# Designing an antibody Fv against ThiS

The target is the bacterial sulfur carrier protein ThiS.

Target sequence: MRVRYGQQEYEFAERMSVRKLLERLGVLPETVVVVRNEEIVTEDEMLDINDEVELIRVVSGGRAGV

Starting antibody, numbered sequentially along each chain: VH: EVQLVQSGAEVKKPGESLKISCKGSGYSLTNRIVGWVRQMPGKGLEWMGVILVVTSYTRYSPSFQGQVTISADKSISTAYLQWSSLKASDTAMYYCARGPINSGKSDDPENRIVWGKGTTVTVSS VL: QSVLTQPPSASGTPGQRVTISCSGSSSNIGSGSVYWYQQLPGTAPKLFIYRNKRADSGVPDRFSGSKSGTSASLAISGLRSEDEADYYCAAYDRSIRARVFGTGTKVTVL

All structures and binding effects here are computed estimates, untested by experiment.

## The light-chain framework and heavy-chain loops

Suppose someone swapped Y to F at light-chain position 50. Would that be an upgrade for predicted binding?

Result: No, a large downgrade. This framework tyrosine hydrogen-bonds to target R36 and E45 and rests against E45. With phenylalanine, the antibody has no reliable modeled placement. Only the hydroxyl is removed, which suggests that this charged patch needs a polar partner.

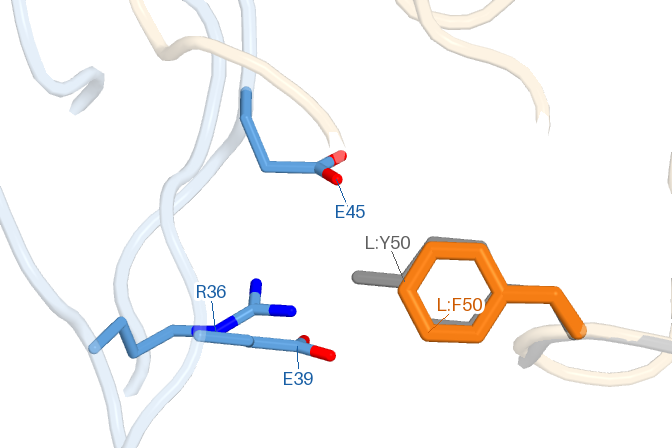
Light-chain Y to F at position 50, overlaid on the earlier design's pose near target R36, E39 and E45, with the old side chain gray, the new one orange and target residues blue. In every panel, a dashed line is a polar contact in that particular model; only those that persist from model to model count as bonds in the text.

Good or bad for predicted binding: Y to L at light-chain position 50?

Result: Very bad. Leucine offers neither the ring nor the hydrogen bonds to target R36 and E45, and again no dependable pose emerges. A purely hydrophobic side chain seems a poor match for these charges.

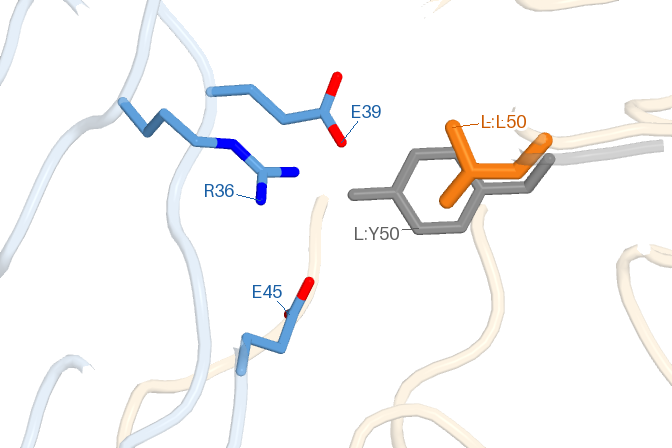
Light-chain Y to L at position 50, with target R36, E39 and E45.

Should P to R at heavy-chain position 100 be considered a gain-of-binding variant in the model?

Result: Yes, it is predicted to gain binding, and it becomes the current lead. The CDR-H3 proline lies against target I40, whereas arginine only grazes E39 and I40. The new contacts form elsewhere: heavy-chain I101 packs against target I40, heavy-chain N102 hydrogen-bonds to target E39, and heavy-chain V50 meets target E38. Meanwhile, heavy-chain V54 loses its packing on target V58, and heavy-chain R59 its salt bridge to target E38. Removing the rigid proline may let the loop settle differently.

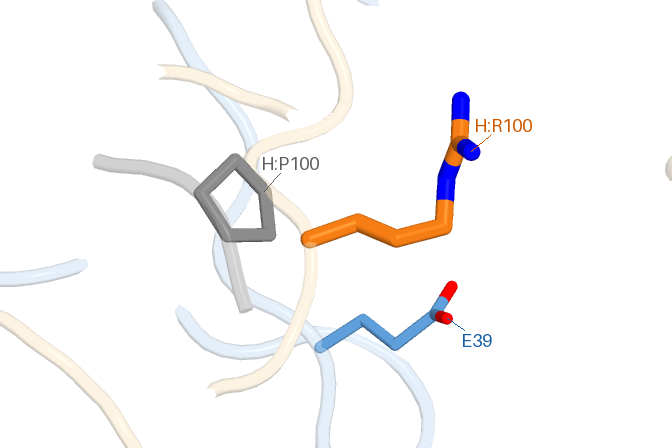
Heavy-chain P to R at position 100 near target E39, with the old binder overlaid on the new pose.

True or false: Y to P at heavy-chain position 57 strengthens predicted binding.

Result: False; predicted binding gets much weaker. This CDR-H2 tyrosine hydrogen-bonds to target E54 and lies across E54 and I56 on a strand. The proline variant finds no convincing pose. Proline cannot supply the same reach or hydrogen bond, and it may also distort the backbone.

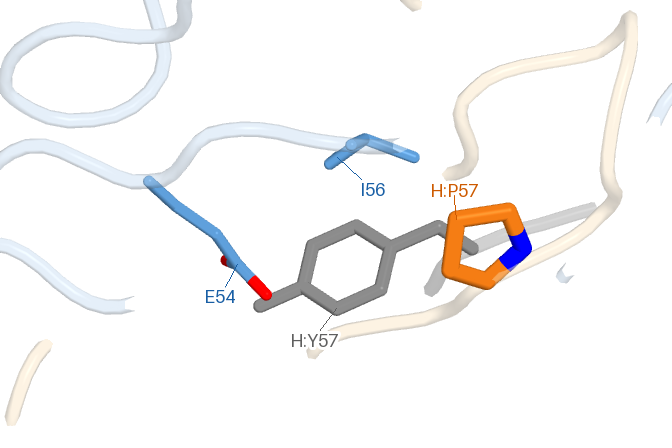
Heavy-chain Y to P at position 57, with target E54 and I56.

## The light chain's polar contacts

Suppose someone swapped S to F at light-chain position 31. Would modeled binding get an upgrade?

Result: No, a downgrade. The small CDR-L1 serine sits against target N50. Phenylalanine spreads across target N37, N50 and D51, but light-chain R94 loses its packing on N50. The ring touches more of the target, yet it probably suits these polar residues poorly and may crowd out a useful neighbor.

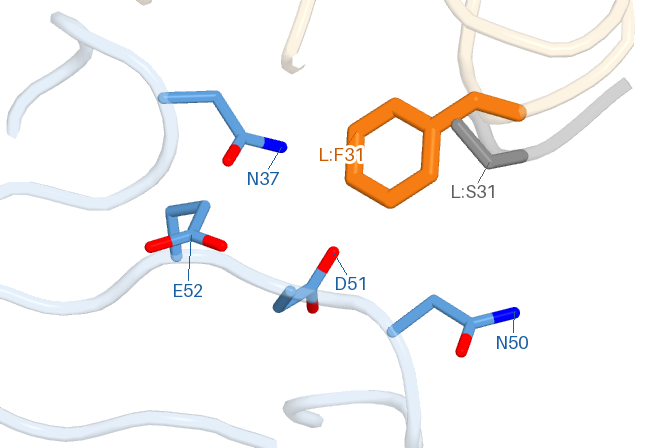
Light-chain S to F at position 31, with target N37, N50, D51 and E52.

Is R to D at light-chain position 51 good or bad for predicted binding?

Result: Bad. This CDR-L2 arginine forms a salt bridge with target E45, though it also sits near the like charge of target R36. Aspartate makes no lasting contact, and the bridge from light-chain R99 to target E39 disappears too. Attraction to the acidic surface apparently matters more than relief from the neighboring positive charge.

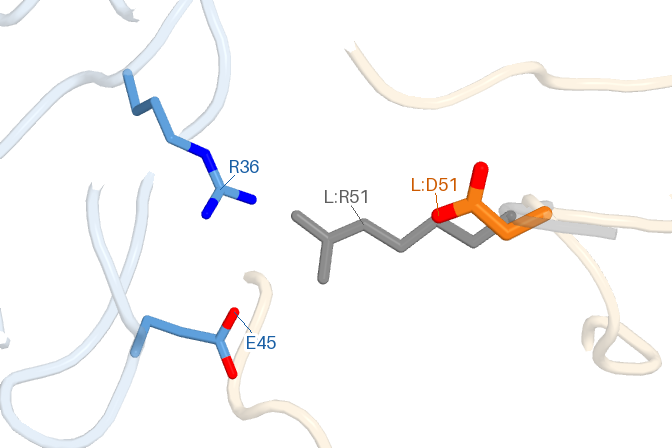
Light-chain R to D at position 51, with target R36 and E45.

Should Y to R at light-chain position 50 count as a predicted gain of binding?

Result: No, it is expected to lose binding. In the current lead, the tyrosine only brushes target R36 and E39. Arginine makes salt bridges with target E39 and E45, while heavy-chain N102 loses its hydrogen bond to E39 and light-chain R97 moves away from the like charge of target R2. These contacts do not clearly explain the loss. Together with the phenylalanine and leucine variants, it suggests that the site prefers tyrosine's uncharged, polar tip.

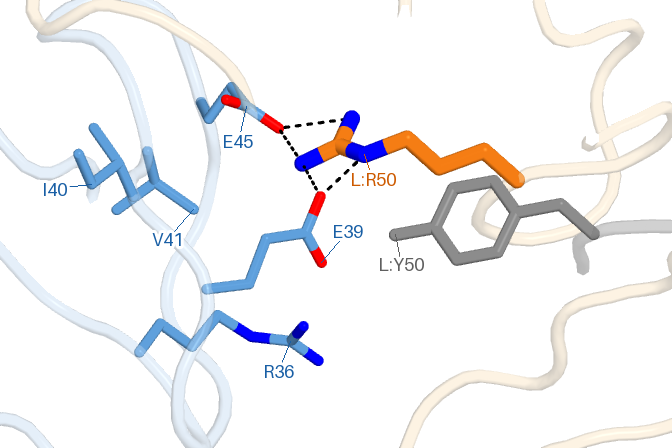
Light-chain Y to R at position 50, with target R36, E39, I40, V41 and E45.

True or false: R to S at light-chain position 94 improves modeled binding.

Result: False; modeled binding gets weaker. Despite lying near the positive target R2, this CDR-L3 arginine packs against target N50, hydrogen-bonds to its side chain and backbone, and forms a salt bridge with target E52. Serine retains only a glancing contact with E52, probably because it lacks arginine's reach and broad hydrogen-bonding tip.

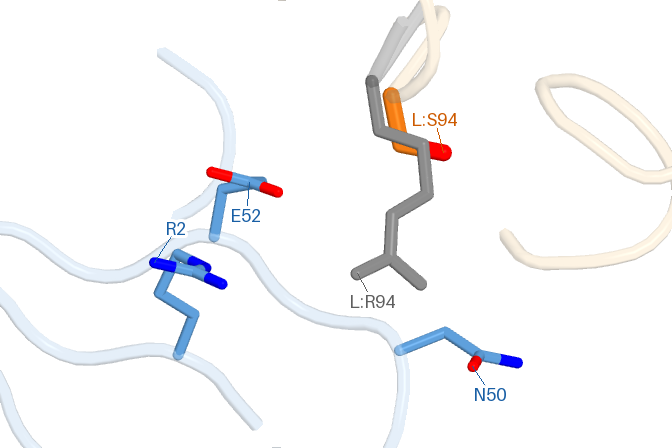
Light-chain R to S at position 94, with target R2, N50 and E52.

## The heavy chain against the target's strands

Suppose someone swapped I to E at heavy-chain position 33. Is an upgrade in binding expected?

Result: No, a large predicted downgrade. The CDR-H1 isoleucine nestles against target V35, E39 and I40. With glutamate, the model cannot place the antibody with confidence. A negative charge is probably costly both against the hydrophobic V35 and I40 and beside the acidic E39.

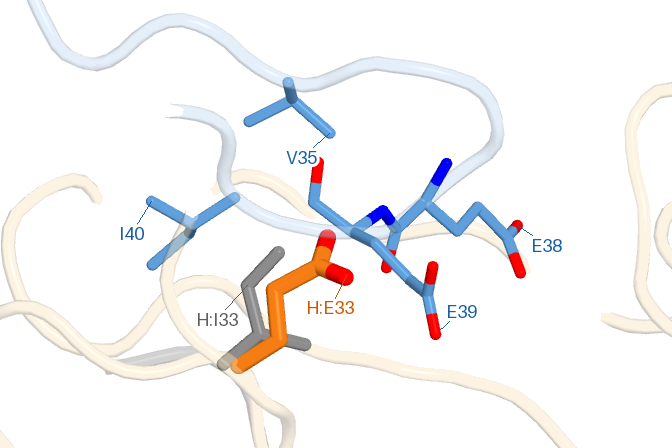
Heavy-chain I to E at position 33, overlaid on the earlier design's pose near target V35, E38, E39 and I40.

Good or bad for computed binding: T to Y at heavy-chain position 55?

Result: Very bad. This compact CDR-H2 threonine rests on target I56, and the tyrosine variant has no trustworthy pose. The large ring may simply not fit, although a clash cannot be confirmed without a reliable structure.

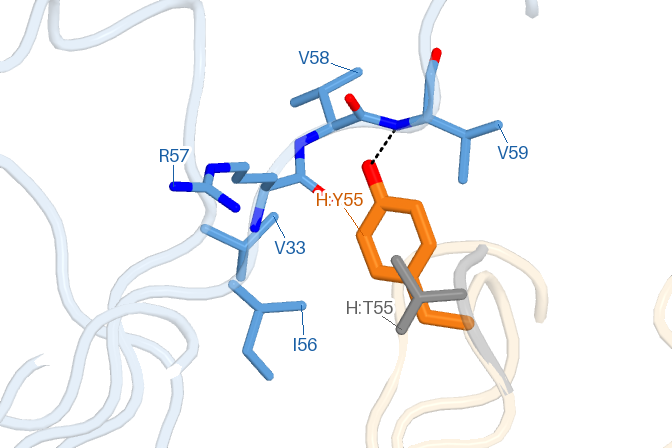
Heavy-chain T to Y at position 55, with target V33, I56, R57, V58 and V59.

Does the model make N to V at heavy-chain position 102 a gain-of-binding variant?

Result: Yes, the predicted gain is large, and this variant becomes the current lead, keeping heavy-chain R100. The CDR-H3 asparagine hydrogen-bonds to target E39, while its backbone pairs with the backbone of target I40 and T42. Valine keeps that pairing and trades the side-chain hydrogen bond for packing against target E39, V41 and E45. Heavy-chain S103 and the backbone of G104 gain hydrogen bonds to target D44, and heavy-chain R59 gains a salt bridge to target E54. Valine favors extended backbones, so it may steady the pairing while covering nonpolar surface.

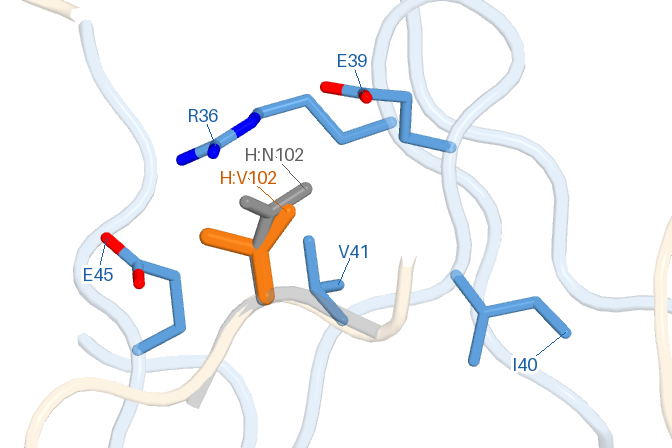
Heavy-chain N to V at position 102, with target R36, E39, I40, V41 and E45.

## CDR-L3 and CDR-H2

True or false: R to K at light-chain position 94 strengthens predicted binding.

Result: False; predicted binding gets much weaker. In the current lead, arginine hydrogen-bonds to target N50 and packs against it, whereas lysine scarcely reaches N50 or E52. Heavy-chain T55 also loses contact with target V58, and heavy-chain S103 and G104 lose their bonds to target D44. Since serine and lysine both fall short, arginine's flat guanidinium group seems to matter beyond its charge.

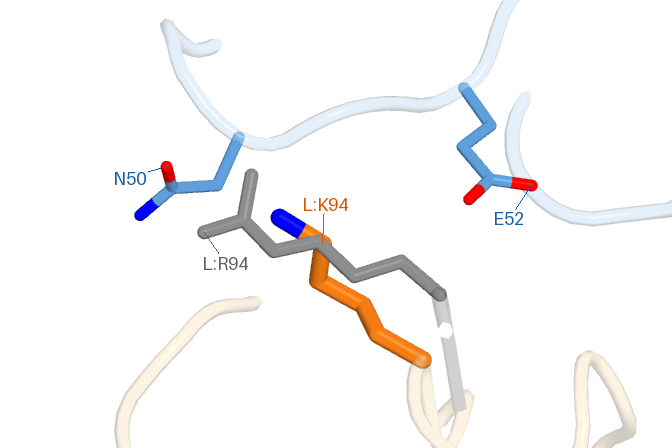
Light-chain R to K at position 94, with target N50 and E52.

Suppose someone swapped Y to L at heavy-chain position 57. Would that upgrade predicted binding?

Result: No, it is a large downgrade. Tyrosine covers target E54 and I56 and hydrogen-bonds to E54, while leucine just skims I56. The contacts from heavy-chain T55 to target V58, and from heavy-chain S103 and G104 to target D44, also vanish. As with proline, the likely problem is losing a side chain that serves both a hydrophobic and an acidic partner.

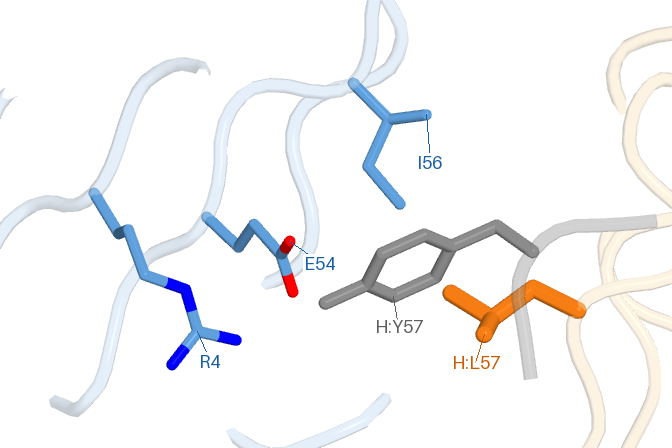
Heavy-chain Y to L at position 57, with target R4, E54 and I56.

Good or bad for modeled binding: V to M at heavy-chain position 54?

Result: Neither good nor bad, so the current lead keeps its valine. That CDR-H2 residue hardly meets target V58. The longer methionine packs against V58, but heavy-chain T55 stops doing so, which looks like an even trade. Heavy-chain S103 and G104 lose their bonds to target D44 here too, so that loss alone is unlikely to explain the large drops in other variants.

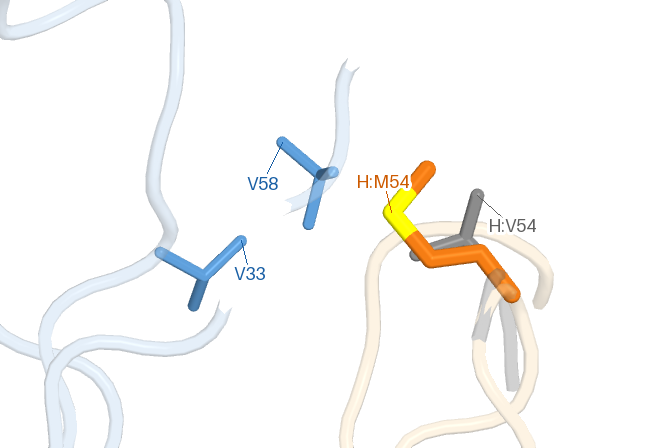
Heavy-chain V to M at position 54, with target V33 and V58.

Should Y to D at light-chain position 92 be considered a predicted gain-of-binding variant?

Result: No, it is predicted to lose binding by a wide margin. The CDR-L3 tyrosine lies against target N37, E38 and E52. Aspartate packs only against N37 and puts a negative charge beside E38. New contacts appear from heavy-chain W47, heavy-chain R100 and light-chain Y50 to target E38, I40 and E39, respectively, while heavy-chain residues 103 to 105 lose their bonds to target D44. Lost ring packing and charge repulsion probably outweigh the additions.

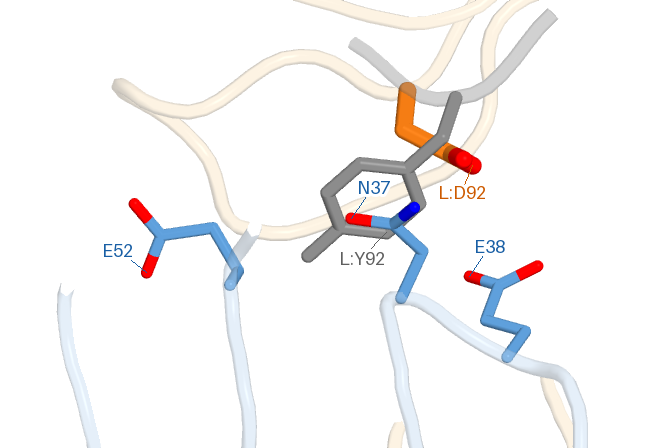
Light-chain Y to D at position 92, with target N37, E38 and E52.

True or false: V to H at heavy-chain position 50 improves computed binding.

Result: False; computed binding gets much weaker. This CDR-H2 valine sits against target E38. Histidine keeps that contact and adds a hydrogen bond, and heavy-chain R59 gains a salt bridge to E38, while heavy-chain residues 103 to 105 lose their bonds to target D44. The contacts do not account for so large a drop, though the bulkier ring may strain the fit.

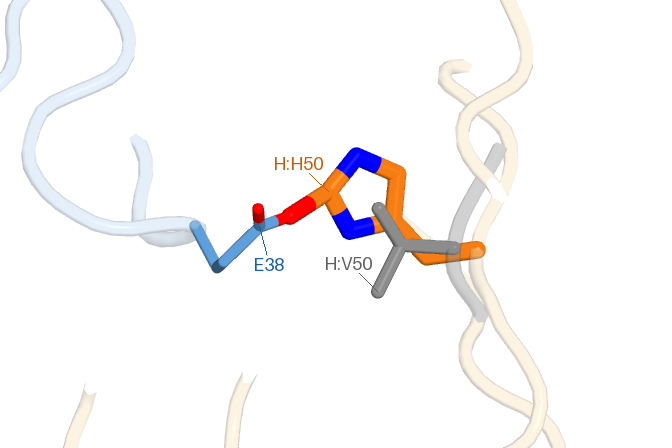
Heavy-chain V to H at position 50, with target E38.

## What ThiS wants from a binder

The best design carries two heavy-chain substitutions, P to R at position 100 and N to V at position 102. Its interface is modeled with confidence, and its predicted binding is far better than that of the starting antibody.

Final sequence: VH: EVQLVQSGAEVKKPGESLKISCKGSGYSLTNRIVGWVRQMPGKGLEWMGVILVVTSYTRYSPSFQGQVTISADKSISTAYLQWSSLKASDTAMYYCARGRIVSGKSDDPENRIVWGKGTTVTVSS VL: QSVLTQPPSASGTPGQRVTISCSGSSSNIGSGSVYWYQQLPGTAPKLFIYRNKRADSGVPDRFSGSKSGTSASLAISGLRSEDEADYYCAAYDRSIRARVFGTGTKVTVL

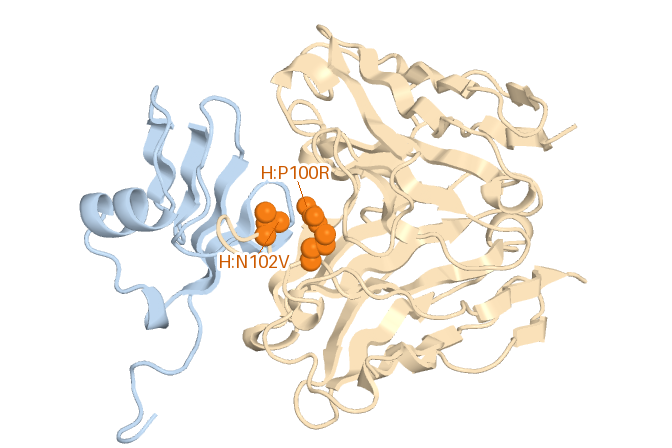
The final complex, with the target pale blue, the binder pale orange and the side chains that differ from the start as orange spheres.

On the heavy chain, the predictions favor a CDR-H3 whose backbone pairs with target I40 and T42, with valine at position 102 against target V41 and arginine rather than proline at position 100. They also favor hydrophobic I33 against target V35 and I40, compact residues at positions 50 and 55, and Y57 across target E54 and I56. Position 54 accepts either valine or methionine.

On the light chain, the predictions favor Y50 near target R36, R51 paired with target E45, and Y92 over target N37, E38 and E52. Around target N50, they prefer a small residue at position 31 and arginine specifically at position 94.

The predictions argue against placing acidic side chains beside the target's glutamates, replacing the interface tyrosines, or putting rings where small residues already fit. An added salt bridge or hydrogen bond is not enough to raise predicted binding, so each substitution is best judged by its effect on the whole interface.